# Mutating a minibinder against a Pam3 gp18 domain protein

The target is a cyanophage baseplate Pam3 plug gp18 domain-containing protein from Enterobacterales, possibly just one domain of it.

Target sequence: MTAIIPLEQQPNQSLTIRLDNARYEITLKTLTAELMAISIARDDVLLVQNQRAMPGLLLLPNHLASRYGNFMFVTTNDEYPYYTAFGVGHELHYIPASEL

Starting minibinder, 63 residues: NLSYLDDGADLKRTLEFKGQKVKFRAYPDEDGIYYAAELESGEVFESDDWEELKEIAKKEAEQ

Backbone model:
């Protein structure tokens, strides 16, 4: 089942969360007044590092997602994700492999 | 699906207040979710209200 990752309205944050059968660490950093970067590790293996946060794209390439789920930012009008809107129009979704 | 982490928390996160990192954990409780915050000093604060705990941790980290 698709899940919404509980992000805080903070410019720099990290969280560890178990999703299905894996432990993910997600780090968000503010790069500019309009752009954030995201890093995702699964079971202590870094999958993406300081990737520019962009809406509507699966964050993990297929070979790194493999049999696991993936992530996507969903925002109002395809705006670039930004921390001031987390929880109020900008969301990070986890999509399990069964729904991809 | 969310599930328990190795220490029994549903979720762990680190937030930063004026350069000081604070580690938060959210645990299931009988009537909801229980929250704990650990500052770099090792001081621990607890609350069943997330917004309250964030404010306490923020004030303590910024002193």
């Amino acid at each position: 089942m698709t899940a919404i990752i509980p992000l805080e309205q903070q410019p720099n944050q990290s969280l560890t969360i178990r999703l299905d059968n894996a432990r993910y660490e997600i780090t968000l950093k503010t790069l500019t007044a309009e752009l954030m970067a995201i890093s995702i590790a699964r079971d202590d293996v870094l999958l993406v590092q300081n990737q520019r946060a962009m809406p509507g794209l699966l964050l993990l390439p297929n070979h790194l997602a493999s049999r696991y789920g993936n992530f996507m930012f969903v925002t109002t009008n395809d705006e670039y994700p930004y921390y001031t809107a987390f929880g109020v129009g900008h969301e990070l979704h986890y999509i399990p492999a069964s729904e991809l | 699906n969310l599930s328990y982490l190795d220490d029994g928390a549903d979720l762990k996160r680190t937030l930063e207040f004026k350069g000081q990192k604070v580690k938060f954990r959210a645990y299931p409780d009988e009537d909801g979710i229980y929250y704990a915050a650990e500052l770099e000093s090792g001081e621990v604060f607890e609350s069943d209200d997330w917004e309250e705990l964030k404010e306490i941790a923020k004030k303590e980290a910024e002193q």

The site on the target comprises strand residues Asn12 through Arg18 and Arg23, along with loop residues Pro6, Glu8 and Gln10. The binder meets it with an N-terminal loop, its first strand and a helix.

None of these binders has been made or assayed, so every structure and binding effect is a prediction. Each trial mutates the parent sequence, meaning the best design so far, and is compared with it. Target residues are labelled as such, and all others belong to the binder.

## Trial 1

Ser3 rests against target Arg18, while Trp50, in the helix, packs against target Glu8 and hydrogen-bonds to it. Does Ser3→Pro/Trp50→Tyr make this a weaker binder?

Result: Yes, much weaker in the prediction. The variant has no reliable bound pose. Tyrosine may fail to reproduce the fit of the larger tryptophan ring, though neither mutation is tried alone.

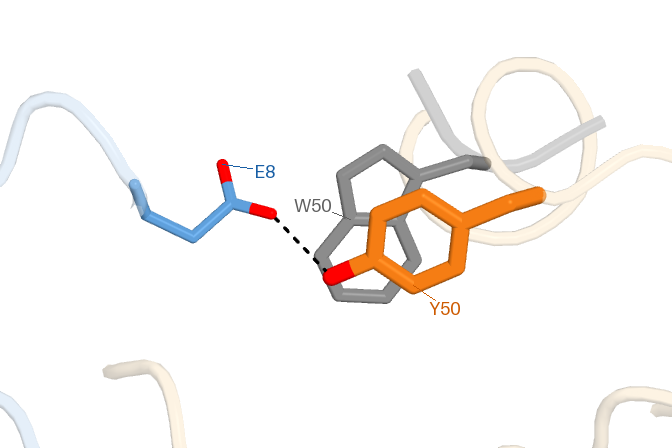
Trp50→Tyr beside target Glu8, with the old side chain gray, the new one orange and target residues blue. Throughout, dashed lines are the polar contacts of just the one model drawn; a bond that most other predictions lack is treated as absent in the text.

## Trial 2

Ser3 touches target Arg18, to which Tyr4 makes a backbone hydrogen bond. Arg13, in the first strand, hydrogen-bonds to the backbone of target Pro6 and lies against target Glu8 and Leu15. Is binding impaired by Ser3→Pro/Tyr4→Glu/Arg13→Ile?

Result: Yes, predicted binding is impaired. The new contacts are uncertain, and the loss cannot be assigned to one mutation.

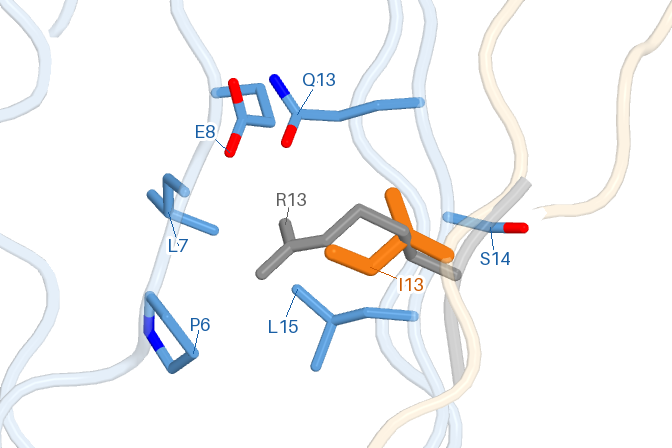
Arg13→Ile near target Pro6, Glu8 and Leu15.

## Trial 3

Now Tyr4 stays, while the residues against target Arg18 and Pro6 change as before. Does the Ser3→Pro/Arg13→Ile variant outperform the parent sequence at binding?

Result: No, it is predicted to underperform. Its placement is again unclear, but the setback evidently does not require glutamate at position 4.

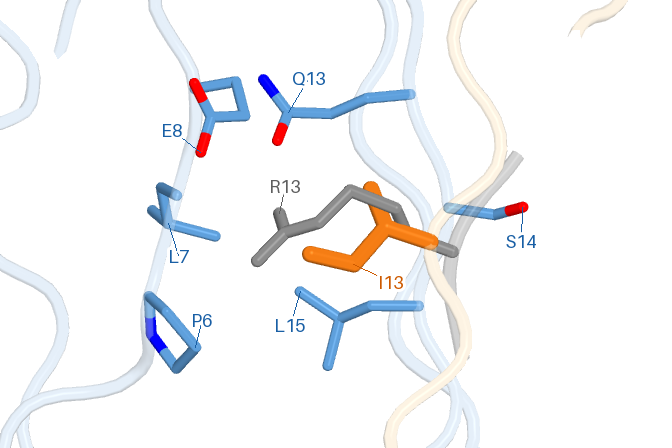
Arg13→Ile with target Pro6, Ser14 and Leu15.

## Trial 4

The same pair is joined by a mutation of Trp50, which, like Arg13, contacts target Glu8. Does Ser3→Pro/Arg13→Ile/Trp50→Tyr weaken the binder?

Result: Yes, modelled binding is far weaker. No dependable complex emerges. Adding Trp50→Tyr deepens the loss seen in trial 3, which suggests that tryptophan's broad ring and NH donor suit target Glu8 better than a phenol does.

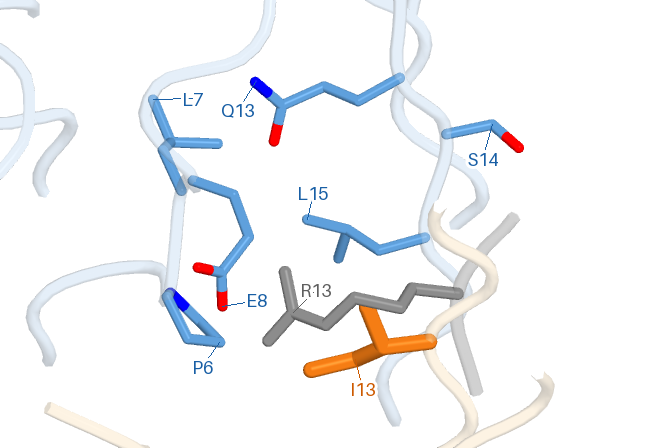
Arg13→Ile alongside target Pro6, Leu7 and Glu8.

## Trial 5

Asn1 makes backbone hydrogen bonds with target Asp20, Leu5 in the loop covers target Thr16, Ile17 and Arg18, and Arg13 reaches target Pro6. Is binding impaired by Asn1→His/Leu5→Met/Arg13→Tyr?

Result: Yes, it is computed to be impaired. With three contact points altered and no trustworthy pose, the cause stays open.

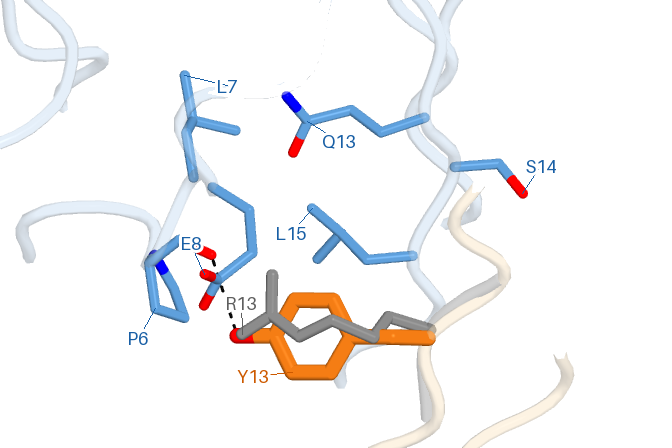
Arg13→Tyr near target Pro6, Glu8 and Leu15.

## Trial 6

Asn1 bonds with target Asp20, and Arg13 lies against target Glu8. Does the Asn1→Asp/Arg13→Leu variant bind better than the parent sequence?

Result: No, it underperforms in the prediction. Its contacts cannot be read reliably. Adding a negative charge and removing a positive one near acidic target residues may be unfavorable in this combination.

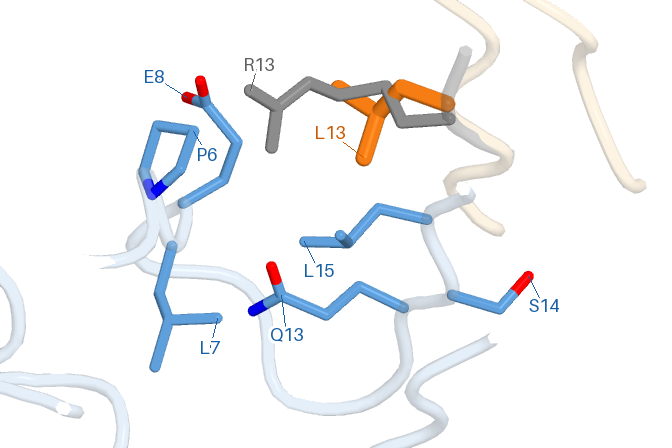
Arg13→Leu beside target Pro6, Glu8 and Leu15.

## Trial 7

Asn1, Tyr4 and Lys12 make backbone hydrogen bonds with target Asp20, Arg18 and Thr16, respectively. Does Asn1→Trp/Tyr4→Glu/Lys12→Tyr make a weaker binder?

Result: Yes, it is expected to be weaker. No convincing pose explains why. All three replacements can still form backbone bonds, so side-chain bulk or charge may be responsible.

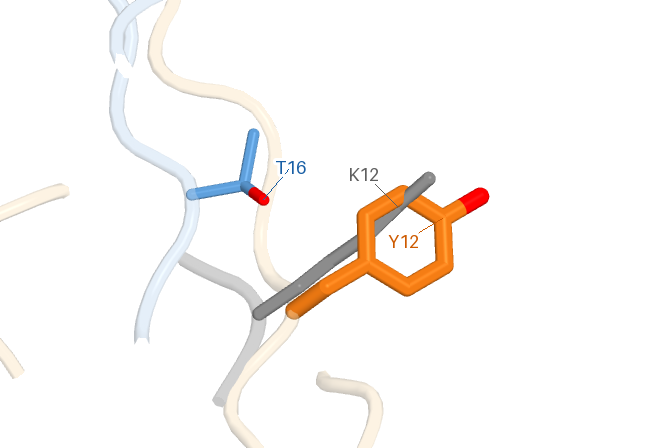
Lys12→Tyr beside target Thr16.

## Trial 8

Leu5 sits against target Thr16, Ile17 and Arg18, whereas Glu16, in the first strand, only grazes target Gln10 and Asn12. Is binding impaired by Leu5→Phe/Glu16→Lys?

Result: Yes, predicted binding is severely impaired. The binder cannot be placed with confidence. A rigid ring may fit poorly where leucine sat, or the charge reversal may be costly.

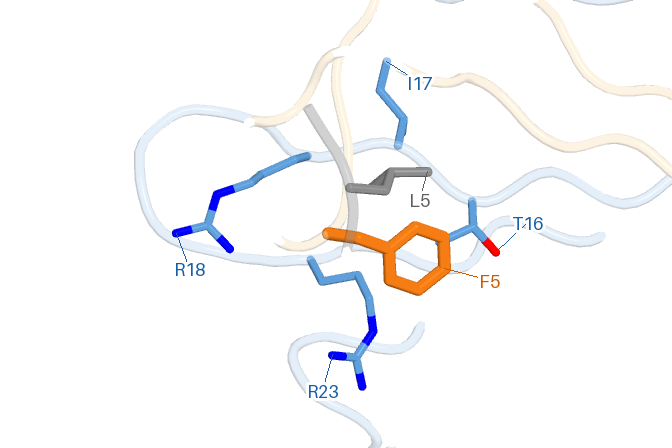
Leu5→Phe with target Thr16, Ile17, Arg18 and Arg23.

## Trial 9

Leu5 packs around target Ile17 at one end of the site, and Trp50 meets target Glu8 at the other. Does the Leu5→Gln/Trp50→Asn variant outperform the parent sequence?

Result: No, its computed binding falls far short. The pose is unresolved. Both mutations trade hydrophobic surface for a polar amide, plausibly removing useful packing.

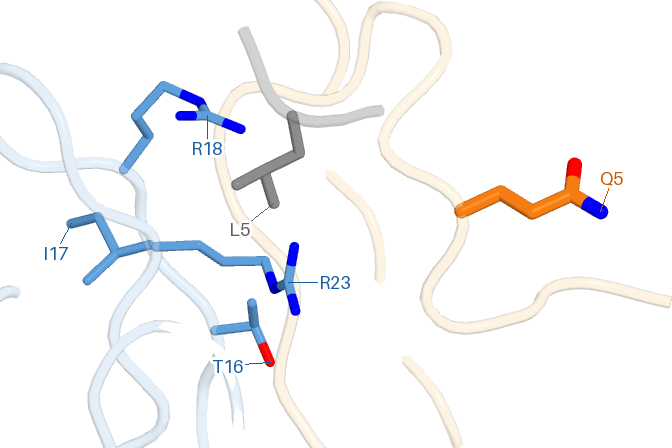
Leu5→Gln, overlaid on the parent's pose, near target Thr16, Ile17 and Arg18.

## Trial 10

Arg13 contacts target Pro6, Glu8 and Leu15, and Glu16 brushes target Gln10 and Asn12. Does Arg13→Lys/Glu16→Lys weaken the binder?

Result: Yes, predicted binding is much weaker. There is no reliable interface to inspect. Both variants carrying Glu16→Lys fare very poorly, casting suspicion on that reversal without isolating it.

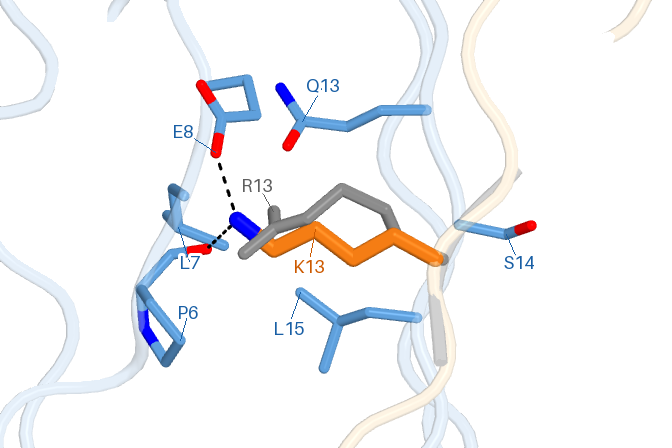
Arg13→Lys near target Pro6, Glu8 and Leu15.

## Trial 11

Asp6, in the loop, lightly touches target Arg18 and Arg23, while Arg13 bonds to target Pro6. Is binding impaired by Asp6→Tyr/Arg13→Lys?

Result: Yes, modelled binding is impaired. The geometry is uncertain, but removing an acid near two target arginines may sacrifice electrostatic attraction. Lysine at position 13 could also contribute.

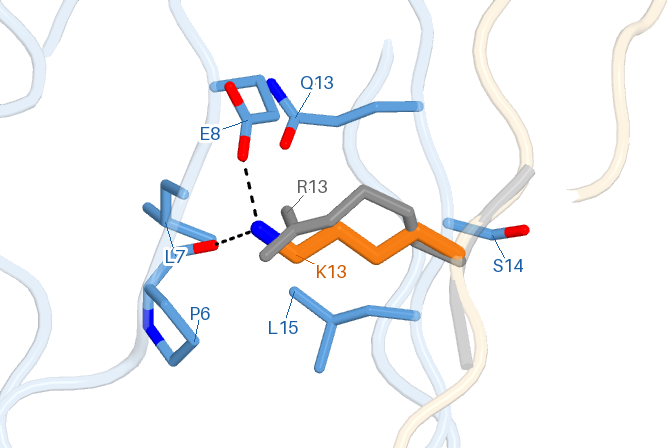
Arg13→Lys with target Pro6, Ser14 and Leu15.

## Trial 12

Lys12 pairs backbone to backbone with target Thr16. Lys54, in the helix, lies against target Glu8 and forms a salt bridge with it. Does the Lys12→Pro/Lys54→Met variant outperform the parent sequence at binding?

Result: No, it is predicted to underperform by a wide margin. No clear pose emerges, and either mutation could be responsible. Proline lacks the backbone NH used in strand pairing, and methionine cannot form a salt bridge.

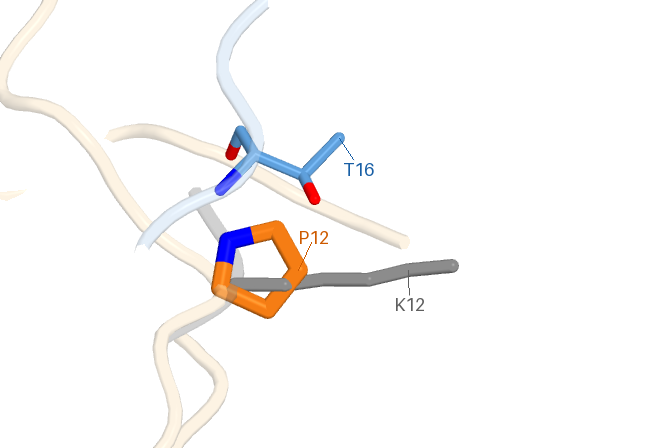
Lys12→Pro, overlaid on the parent's pose, beside target Thr16.

## Trial 13

In the first strand, Leu11 nestles against target Pro6 and Ile17, and Phe17 skims target Gln10. Lys54 pairs with target Glu8. Does Leu11→Val/Phe17→Tyr/Lys54→Gln make a weaker binder?

Result: Yes, weaker by prediction. Although the new contacts are unknown, valine may be too short to fill leucine's place, and glutamine gives up the charge pairing.

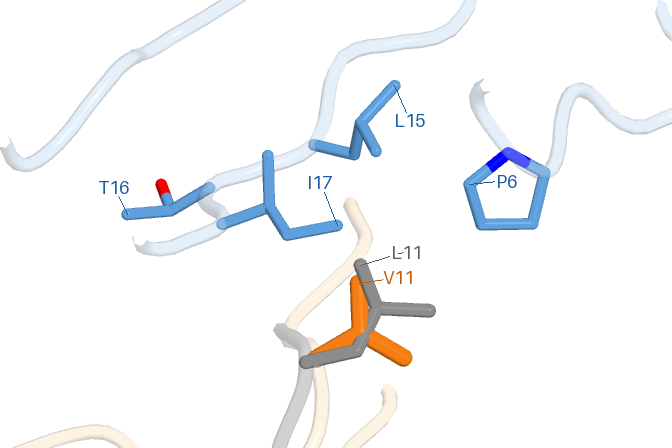
Leu11→Val near target Pro6, Leu15, Thr16 and Ile17.

## Trial 14

Tyr4 has a backbone hydrogen bond to target Arg18, and the binder's Leu15, in the first strand, leans on target Glu8 and Gln10. Is binding impaired by Tyr4→Leu/Leu15→Lys?

Result: Yes, computed binding is greatly impaired. The variant has no dependable placement. Lysine may be a poor substitute for leucine's compact nonpolar surface, though position 4 changes too. The parent sequence is still the starting design.

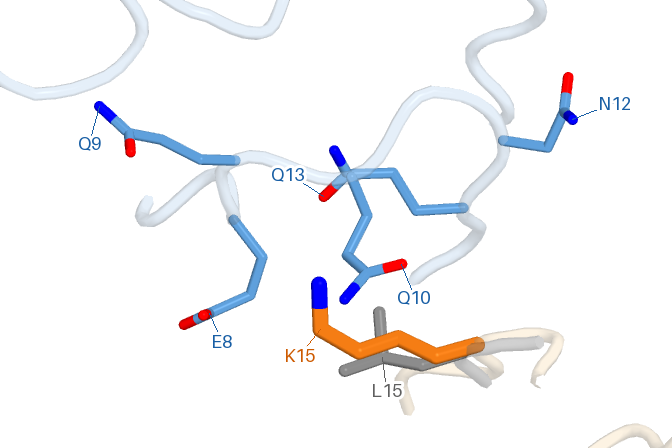
Leu15→Lys, overlaid on the parent's pose, near target Glu8 and Gln10.

## Trial 15

Tyr4 bonds to target Arg18, Asp10 in the first strand just reaches target Ile17, and Arg13 contacts target Pro6, Glu8 and Leu15. Does the Tyr4→Glu/Asp10→Ile/Arg13→Ile variant outperform the parent sequence at binding?

Result: Yes, it is predicted to outperform it by far, and it becomes the parent sequence.

Glu4 keeps the backbone bond to target Arg18, and Ile10 still only grazes target Ile17. Ile13 gives up arginine's hydrogen bond and lightly touches target Pro6, Ser14 and Leu15. Elsewhere, Lys12 gains packing against target Thr16, and Glu51 in the helix no longer holds its negative charge close to target Glu8.

Isoleucine favors strands, so the pair may steady the strand that meets the target. Tyr4→Glu and Arg13→Ile also appear in the losing trial 2, which points toward a role for Asp10→Ile, but the gain can be credited only to the combination.

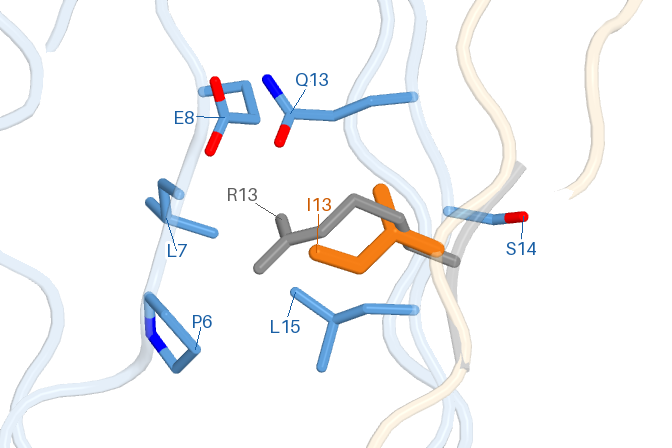
Arg13→Ile among target Pro6, Glu8, Ser14 and Leu15.

## Trial 16

Ser3 rests against target Arg18, while Lys23, in the second strand, has no lasting contact with the target. Does Ser3→Pro/Lys23→Arg make this a weaker binder?

Result: No, a stronger one in the prediction, and both mutations join the parent sequence. Pro3 still packs against target Arg18 and the binder's Arg23 makes no steady contact, so contacts do not explain the gain. Proline may stiffen the loop usefully, but its presence in trials 1 to 4 suggests that any benefit depends on the surrounding sequence.

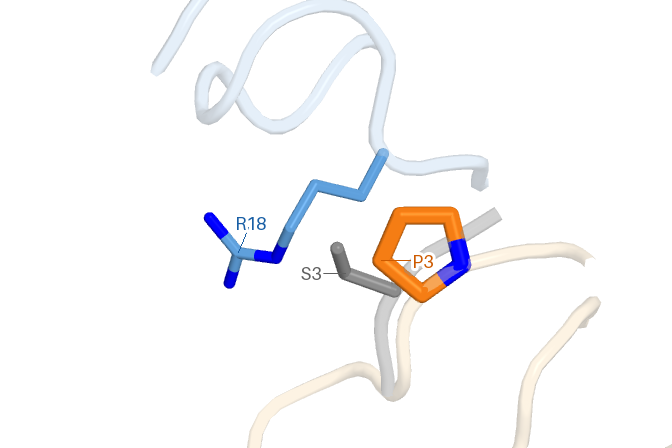
Ser3→Pro beside target Arg18.

## Trial 17

In this parent sequence, Pro3 lies against target Arg18, Asp6 forms a salt bridge with that same arginine, and Ile13 brushes target Pro6, Ser14 and Leu15. Is binding impaired by Pro3→Ile/Asp6→Asn/Ile13→Gly?

Result: Yes, predicted binding is sharply impaired. No credible pose remains. Asparagine removes the charge needed for the salt bridge, while losing proline and introducing glycine may loosen both loop and strand.

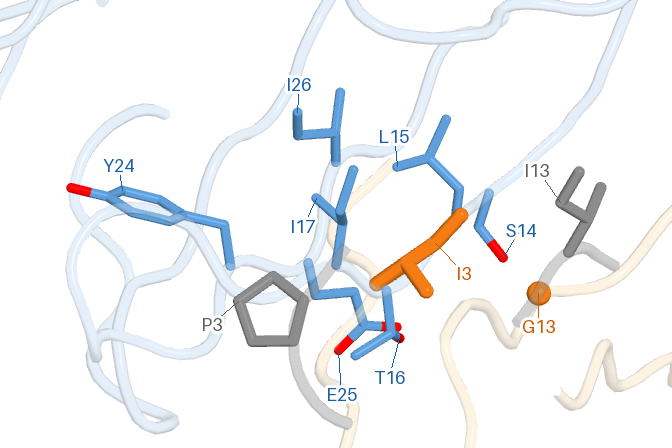
Pro3→Ile/Ile13→Gly, overlaid on the parent's pose, with target Ser14 through Ile17 and Tyr24 through Ile26.

## Trial 18

Leu11 packs against target Pro6 and Ile17, Ile13 skims target Pro6, Ser14 and Leu15, and the binder's Leu15 meets target Glu8 and Gln10. Does the Leu11→Ile/Ile13→Lys/Leu15→Tyr variant outperform the parent sequence at binding?

Result: No, it is computed to underperform, and the parent sequence stays.

Ile11 retains leucine's contacts. Lys13 hydrogen-bonds to the backbone of target Pro6, forms a salt bridge with target Glu8 and packs against both. Tyr15 keeps the old contacts and adds target Gln13. However, Lys12 loses its packing against target Thr16, as does Lys54 against target Glu8. The new interactions may displace better ones, or fail to repay the cost of stripping water from polar groups.

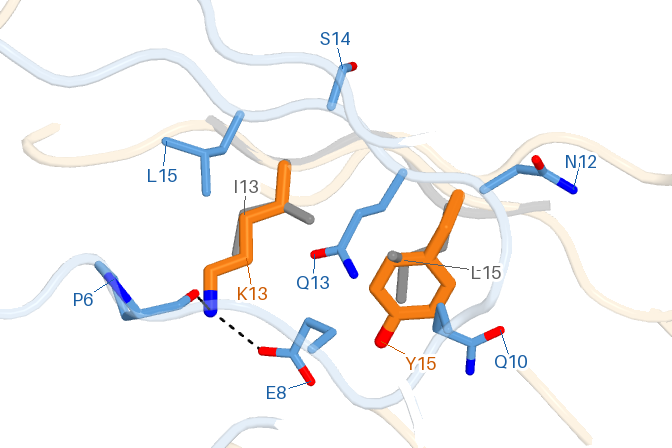
Ile13→Lys/Leu15→Tyr near target Pro6, Glu8, Gln10 and Gln13.

## What does this target want from a binder?

The best design comes from trial 16 and carries Ser3→Pro/Tyr4→Glu/Asp10→Ile/Arg13→Ile/Lys23→Arg. It is predicted to bind far better than the start, with a confidently modelled interface.

Final sequence: NLPELDDGAILKITLEFKGQKVRFRAYPDEDGIYYAAELESGEVFESDDWEELKEIAKKEAEQ

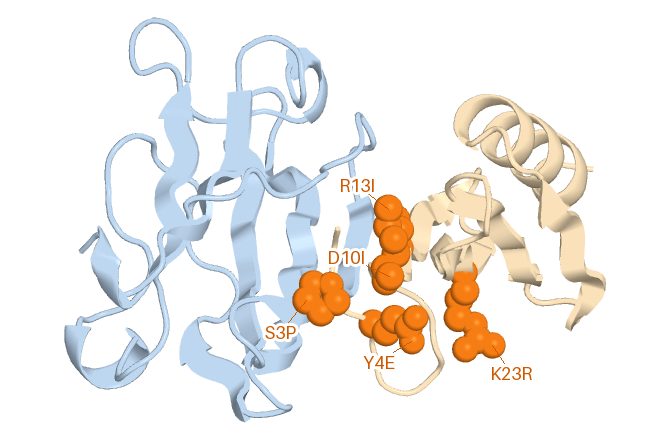
The final complex, with the target pale blue, the binder pale orange and side chains that differ from the start as orange spheres.

The predictions favor a binder strand that pairs with target Thr16 and Ser14 through the backbones of Lys12 and Thr14. Leucines flank this pairing, Leu11 against target Pro6 and Ile17, and Leu15 against target Glu8 and Gln10. Isoleucines at positions 10 and 13 are favored together with Glu4, although both touch the target only lightly.

At one end, the favored loop sets nonpolar Leu2, Pro3 and Leu5 against the patch around target Ile17 and Arg18, and engages that arginine through a backbone bond from Glu4 and the acid of Asp6. At the other, target Glu8 is best served by the large hydrogen-bonding ring of Trp50 and the positive charge of Lys54.

The predictions disfavor variants that shrink Trp50, replace Leu5 or Leu15, neutralize Asp6 or Lys54, reverse the charge of Glu16, or put proline or glycine in the pairing strand, though these warnings all come from combined mutations. Overall, they favor preserving the strand pairing and its flanking anchors over simply adding contacts.